The target is Gel scht, a protein from bacteria of the Telluria group, and the sequence shown may be one domain of it. The site on it combines a polar helical stretch with neighboring strands and loops.

Target sequence: MKTLIAALAATLTLGAAHAADVMVQVKPTPGYHLNQQELNDLEQSFALSNGQTLKVTTDMTRIFVQVGRGSWVEIFPVAKDRFKSNAGTEFEFRDDNETVAIANFGLLPMAKAPARAMVLARR

The binder is a nanobody that starts as: QLQLVESGGGLVQAGGSLRLSCTASGSNSKKGWFRQGPGKEREFVAYINLIIDSTYYADSVKGRFTISRDNAKNTLYLQMNSLKSEDTAVYYCAARVFGSKTSFDVWGKGTRVTVSS

In silico complex, binder last:
């Protein structure tokens, strides 16, 4: 089951990406583009050094983050393992997505920190 | 632990309609429908991201099939309209547990749909 599901899921996800390609050309992201396995690997929960929780989820090629019970915020890839929100929060995933460094953390909804705080998170 | 139970399959004439149900016991981030026709590999039909409430459909069913949910019953539906013989398949509900390394990692037993001419 795992082996068959993994292969089928990867194929189906690529097919879903093909259907989304018609829509993706509306909002191309400069720089790095993730494949489906990289997107799956991002969907995790991280413990922030300030005691809050950061969650990441994906939808097709889009990536969203949430601090605590705050609003979900879309983030965009700008380089391998580096992402940025429209408001200016920056993310760098490290160590095979075991940790993430977050600059301008306080710009995220419900973040308990000053706007320009640097915070670390670990899953 | 997440479990999925499908129902609603059966025999229907081409051009007809059928609604499949998938009841979940437990929490998950995405849920969807897949199908396997005779002599074919399993293929994607539709999914919903339960966190951000978005939906996606395979091109072969777009416009004819509609995925929806009933939160009170923890149940996912697939409304299938304008059915064709090509839609004959065993339909599976599948779910992604948050944080899984695969796209979908929990599967139901399937429900059989036969579309006759």
């Amino acid at each position: 089951m795992k082996t068959l599901i993994a292969a089928l899921a990867a194929t189906l996800t690529l097919g879903a990406a093909h259907a989304a390609d018609v829509m993706v050309q509306v909002k191309p992201t400069p720089g790095y583009h993730l494949n489906q396995q990289e997107l799956n690997d991002l969907e995790q929960s991280f413990a922030l050094s300030n005691g809050q929780t950061l969650k990441v989820t994906t939808d097709m090629t889009r990536i969203f983050v949430q601090v605590g019970r705050g609003s979900w915020v879309e983030i965009f890839p700008v380089a391998k393992d580096r992402f940025k929100s429209n408001a200016g929060t920056e993310f760098e995933f490290r160590d095979d997505n075991e940790t993430v460094a977050i600059a301008n953390f306080g710009l995220l909804p419900m973040a308990k920190a000053p706007a320009r705080a640097m915070v670390l998170a670990r899953r | 632990q997440l479990q999925l139970v499908e129902s609603g399959g059966g025999l229907v004439q081409a051009g007809g309609s059928l609604r499949l149900s998938c009841t979940a016991s437990g929490s998950n981030s995405k849920k969807g429908w897949f199908r396997q026709g005779p002599g074919k590999e399993r293929e994607f039909v539709a999914y919903i991201n339960l966190i951000i409430d978005s939906t996606y459909y395979a091109d072969s069913v777009k416009g004819r099939f509609t995925i929806s949910r009933d939160n009170a019953k923890n149940t996912l539906y697939l409304q299938m309209n304008s059915l064709k013989s090509e839609d004959t398949a065993v339909y599976y509900c599948a779910a992604r547990v948050f944080g899984s390394k695969t796209s979908f990692d929990v599967w139901g037993k399937g429900t059989r749909v036969t579309v006759s001419s």

Every structure and outcome here is a computed prediction, and no binding has been measured. Numbering runs sequentially along each chain, without an antibody scheme. The target offers helical Q36, Q37 and N40, strand residues Q44, S45, V56 to D59, R62 and F64, and loop residues E43, M60 and W72. Substitutions are always in the binder, and each variant is compared with the reference, the best design so far.

What happens with Y47->I, which replaces a tyrosine that hydrogen-bonds to target D59 and rests against M60? The variant ranks about the same and is set aside. Isoleucine finds no lasting partner, and binder S54 also lets go of target D59, but new contacts with target E43 and T57 may compensate.

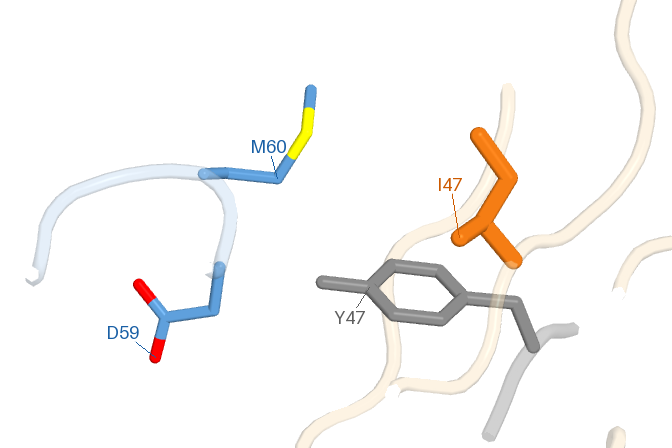
Y47->I beside target D59 and M60, with the old side chain gray, the new one orange and target residues blue. Dashes in these pictures mark polar contacts in a single prediction; the discussion ignores those that don't recur across predictions.

How do K30->S, S54->T and F98->W fare together? The lysine hydrogen-bonds to target T58, the serine to target D59, and the phenylalanine lies across target E43, Q44 and S45. This variant is less likely to bind, by the model. It cannot be placed reliably on the target, so the cause stays open.

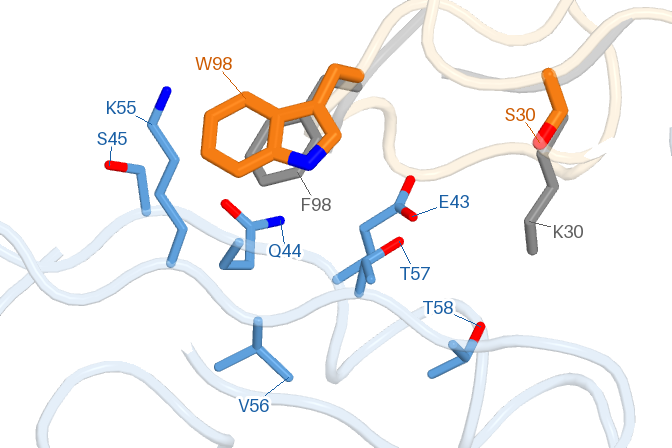
F98->W and K30->S laid onto the reference pose, near target E43 to S45 and K55 to T58.

Does D53->G matter, when the aspartate has no stable contact with the target? It is predicted to be harmless, though it is not kept. Glycine makes no stable contact either, suggesting that this side chain contributes little.

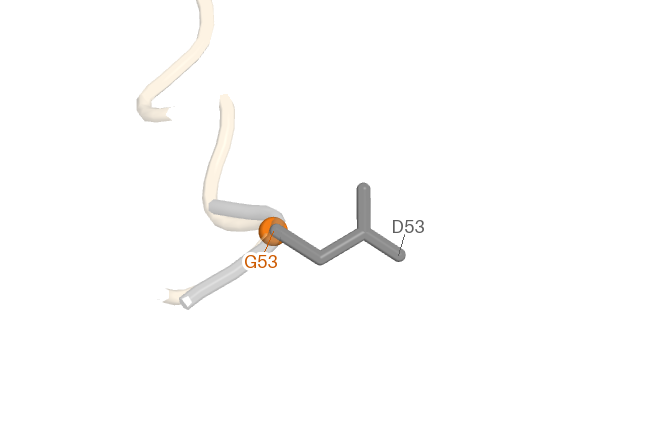
D53->G, with the old binder laid onto the new pose and no target residue close enough to draw.

What about Y56->I, S100->M and K101->V? The tyrosine leans on target M60, the serine grazes target N40, and the lysine bonds through its backbone to target Q37 while sitting near the like charge of target R123. The combination ranks far worse. No dependable pose emerges, and no single substitution can be blamed.

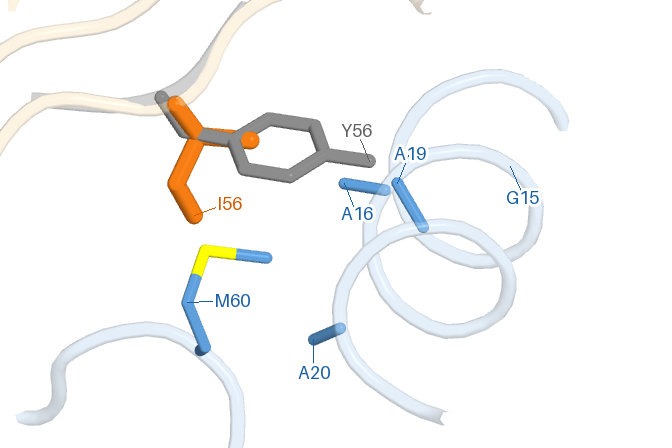
Y56->I laid onto the reference pose, near target M60, A16 and A19.

Suppose S29->K, S103->G and F104->V come together: what follows? The serines hydrogen-bond to target E43 and N40 respectively, and the phenylalanine brushes target I5. By the model, binding is about as likely as before, and the reference stands. Both serine bonds go, while valine meets target L8. New hydrogen bonds from other binder residues to target T57, N40 and E43 may offset the loss.

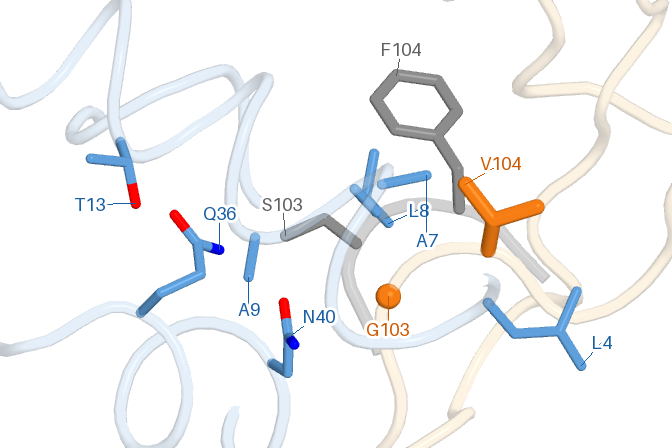
S103->G and F104->V, with target L8, Q36 and N40 among the residues drawn.

What does R96->T do, given that the arginine forms a salt bridge with target E43 and bonds to the backbone of target N40? It is predicted to be harmless and is not carried forward. Threonine holds neither partner, but binder K101 and S103 gain bonds to target N40 and Q36, which may make up the difference.

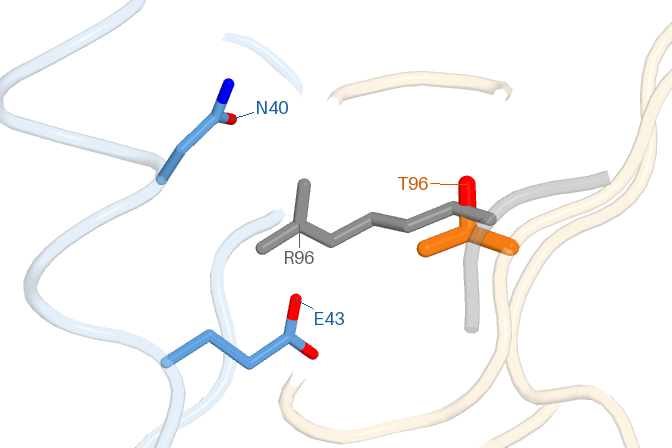
R96->T beside target N40 and E43.

And N28->A, at an asparagine with no lasting target contact? The variant is far more likely to bind, by the model, and becomes the reference. Alanine has no partner either, although the pose shifts and the backbone of binder G99 gains a bond to target E43. The contacts explain little, and an effect on loop shape is one possibility.

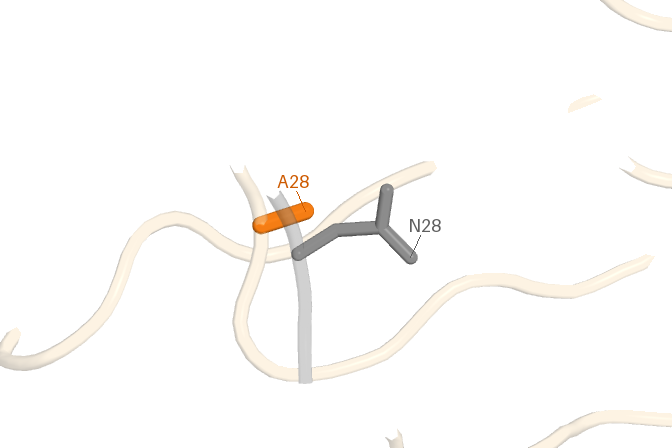
N28->A, with no target residue close enough to draw.

How does the interface take Y47->R, S54->G and Y56->F? All three old residues hydrogen-bond to target D59, both tyrosines rest on target M60, and Y47 also bonds to its backbone. The set is predicted to be very harmful. Arginine forms a salt bridge with D59 and the packing on M60 survives, but glycine and phenylalanine have no hydroxyl to offer. One charge pair may be a poor exchange for several directed hydrogen bonds.

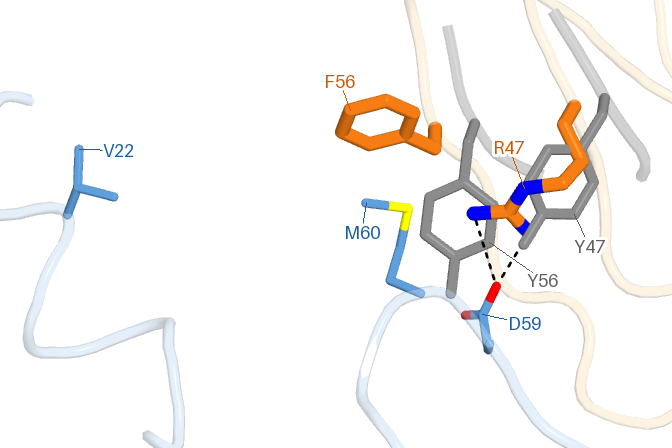
Y56->F and Y47->R with target V22, D59 and M60.

Where do S29->K, N49->S and F98->L lead? The serine bonds to target E43, the asparagine to the backbone of target T58, and the phenylalanine covers target E43 to S45. The variant ranks far worse, with no trustworthy pose. S29->K appears earlier in a tolerated combination, which casts some suspicion on the other two substitutions without isolating either.

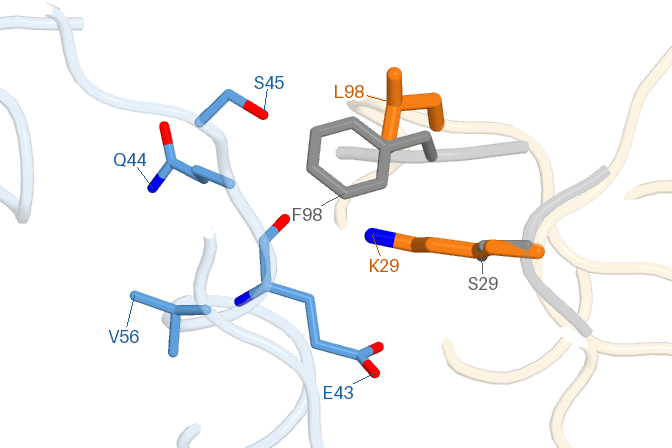
F98->L and S29->K near target E43, Q44, S45 and V56.

What comes of pairing I52->F with S103->G? The isoleucine sits against target D59, F64 and W72, and the serine now bonds to both target Q36 and N40. By the model, this variant is far less likely to bind. Phenylalanine keeps the packing and adds target T57, while glycine only skims N40, and binder G99 loses its bond to target E43. The missing hydrogen bonds may outweigh the extra packing.

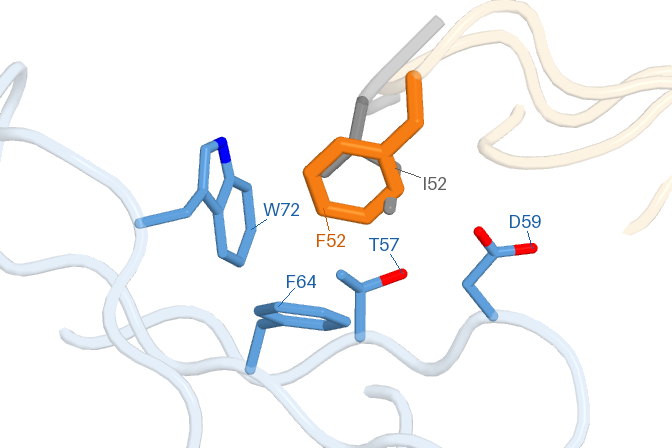
I52->F among target T57, D59, F64 and W72.

How does K30->Y compare, replacing a lysine that bonds to the side chain and backbone of target T58? It ranks worse. Tyrosine makes both bonds and adds packing against T58, so the contacts do not explain the drop. Losing a positive charge near acidic target E43 might contribute.

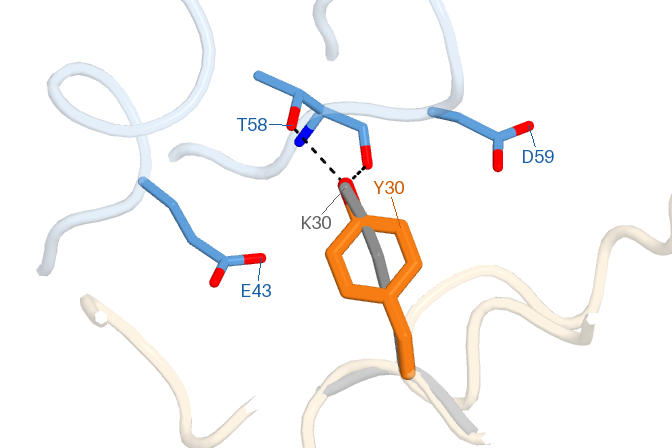
K30->Y near target E43, T58 and D59, with the old binder laid onto the new pose.

What of Y47->M, S54->L and R96->K? The tyrosine bonds to target D59 and M60, the serine to D59, and the arginine engages target N40 and E43. Together the substitutions are predicted to be harmful. Methionine still touches M60, leucine reaches target F64, and lysine preserves the salt bridge to E43. The lost hydrogen bonds to D59, M60 and N40 are a plausible cost.

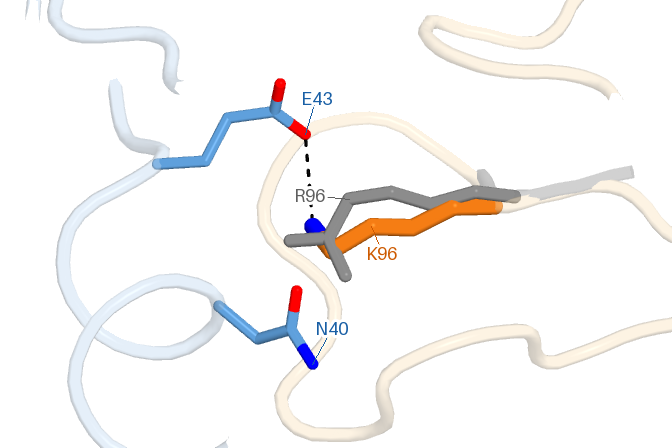
R96->K beside target N40 and E43.

What should we expect from I52->L and K101->R? The isoleucine contacts target D59, F64 and W72, and the lysine's backbone bonds to target Q37 and N40. This variant ranks better and becomes the reference. Leucine adds target T57, while arginine keeps the backbone bonds and forms salt bridges with target D41 and D96. Binder K30 also trades one bond to target T58 for a salt bridge with target E43. Packing, charge pairing or both could be responsible.

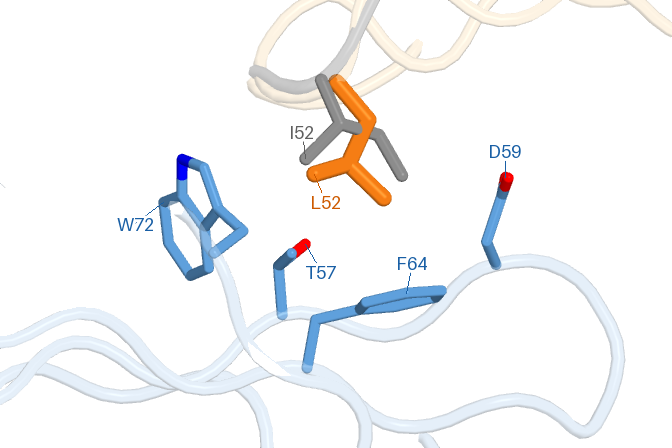
I52->L among target T57, D59, F64 and W72.

From here, what do K30->Y and L52->I bring? The lysine pairs with target E43 and bonds to the backbone of target T58, while the leucine touches target T57, D59, F64 and W72. The variant ranks far worse. Tyrosine only grazes target N40 and T58, and isoleucine loses T57, so either loss may contribute.

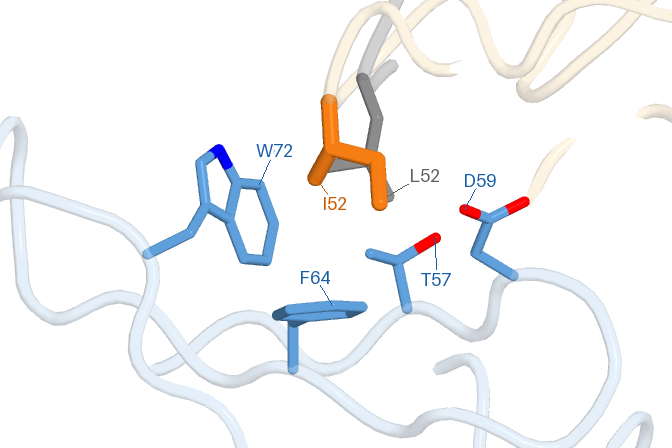
L52->I among target T57, D59, F64 and W72.

What if K30->Y and L52->I are joined by K31->M, at a lysine with no stable target contact? The trio is predicted to be helpful and becomes the reference. Tyrosine still makes only glancing contacts and methionine has no steady partner, but isoleucine now reaches target T57. Only K31->M separates this variant from the previous one, so it accounts for the reversal, perhaps by changing how the binder's loops sit.

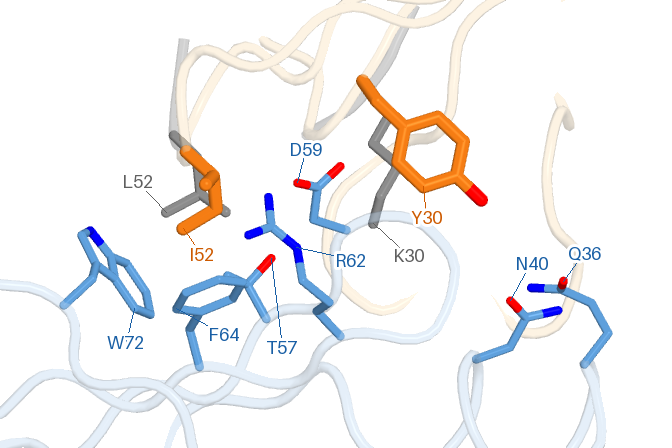
L52->I and K30->Y, with target Q36, N40, T57, D59, F64 and W72.

What does S103->G do alone, removing the hydroxyl that bonds to target Q36 and N40? The variant is far less likely to bind, by the model. Glycine scarcely reaches N40, and binder R96 and R101 each lose a bond to it. The serine appears to support a network on the helix. Its removal is tolerated in the earlier combination, where it has just one partner, so its value probably depends on context.

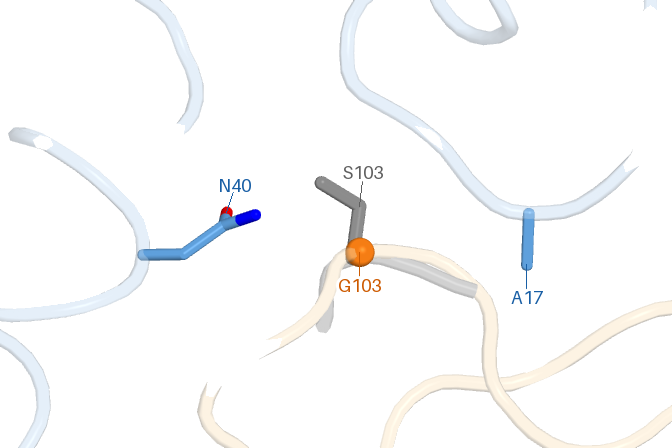
S103->G near target A17 and N40, with the old binder laid onto the new pose.

How do Y30->S, I51->F and R101->A turn out? The tyrosine brushes target Q36, N40 and T58, the isoleucine lies against target T57 and W72, and the arginine's backbone bonds to target Q37 and N40. The variant ranks worse. Serine has no lasting partner, while phenylalanine and alanine retain the old contacts. The cost may be indirect, since binder Y47 loses its hydrogen bonds to target D59 and M60.

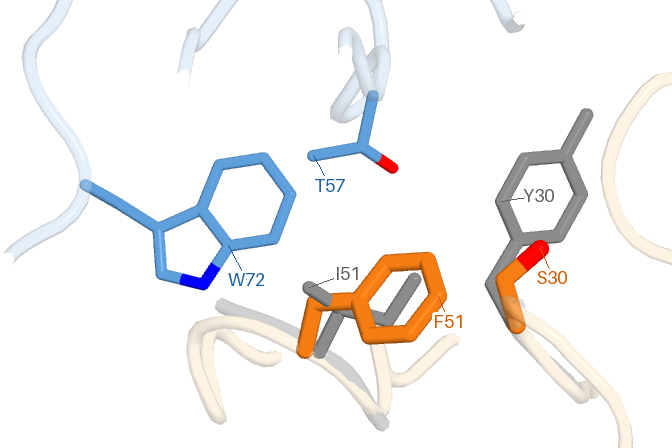
I51->F and Y30->S with target T57 and W72, the old binder laid onto the new pose.

What is the effect of I52->W, F98->E and S103->N? The isoleucine nestles among target T57, D59, F64 and W72, the phenylalanine rests on target E43 and Q44, and the serine bonds to target Q36 and N40. The set is predicted to be very harmful and yields no reliable pose. Tryptophan may crowd its patch and glutamate may repel E43, but these effects cannot be separated.

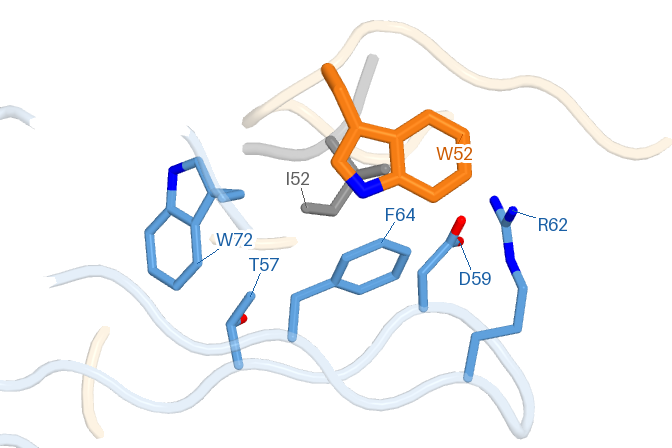
I52->W laid onto the reference pose, among target T57, D59, R62, F64 and W72.

The best design overall carries N28->A, K30->Y, K31->M and K101->R. It ranks far better than the start, and its interface is predicted with confidence.

Its sequence is: QLQLVESGGGLVQAGGSLRLSCTASGSASYMGWFRQGPGKEREFVAYINLIIDSTYYADSVKGRFTISRDNAKNTLYLQMNSLKSEDTAVYYCAARVFGSRTSFDVWGKGTRVTVSS

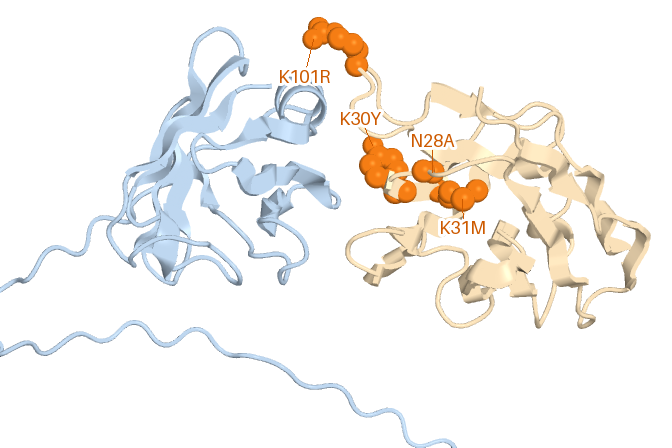
The whole final complex, with the target pale blue, the binder pale orange and the side chains that differ from the start as orange spheres.

What, then, does this target want? Along its strands, the predictions favor hydroxyl groups at binder positions 47 and 54 for target D59, an asparagine at binder 49 for the backbone of target T58, and a tyrosine at binder 56 against target M60. Medium-sized aliphatic side chains at binder 51 and 52 cover the patch formed by target T57, F64 and W72. On the helical side, they favor binder S103 for target Q36 and N40, backbone bonds from binder R101 to target Q37 and N40, and binder F98 over target E43 and Q44. Binder S29 and R96 also engage E43, though they, like binder Y47, can be replaced in the starting design without predicted harm.

Away from direct contact, the predictions favor alanine at binder 28 and, alongside Y30, methionine at 31. They disfavor that tyrosine without the methionine, and glycine at binder 103 once the serine has both partners. On the weaker evidence of combined substitutions, they also argue against stripping several hydroxyls from around target D59, putting large aromatics at binder 51 or 52, or replacing binder F98.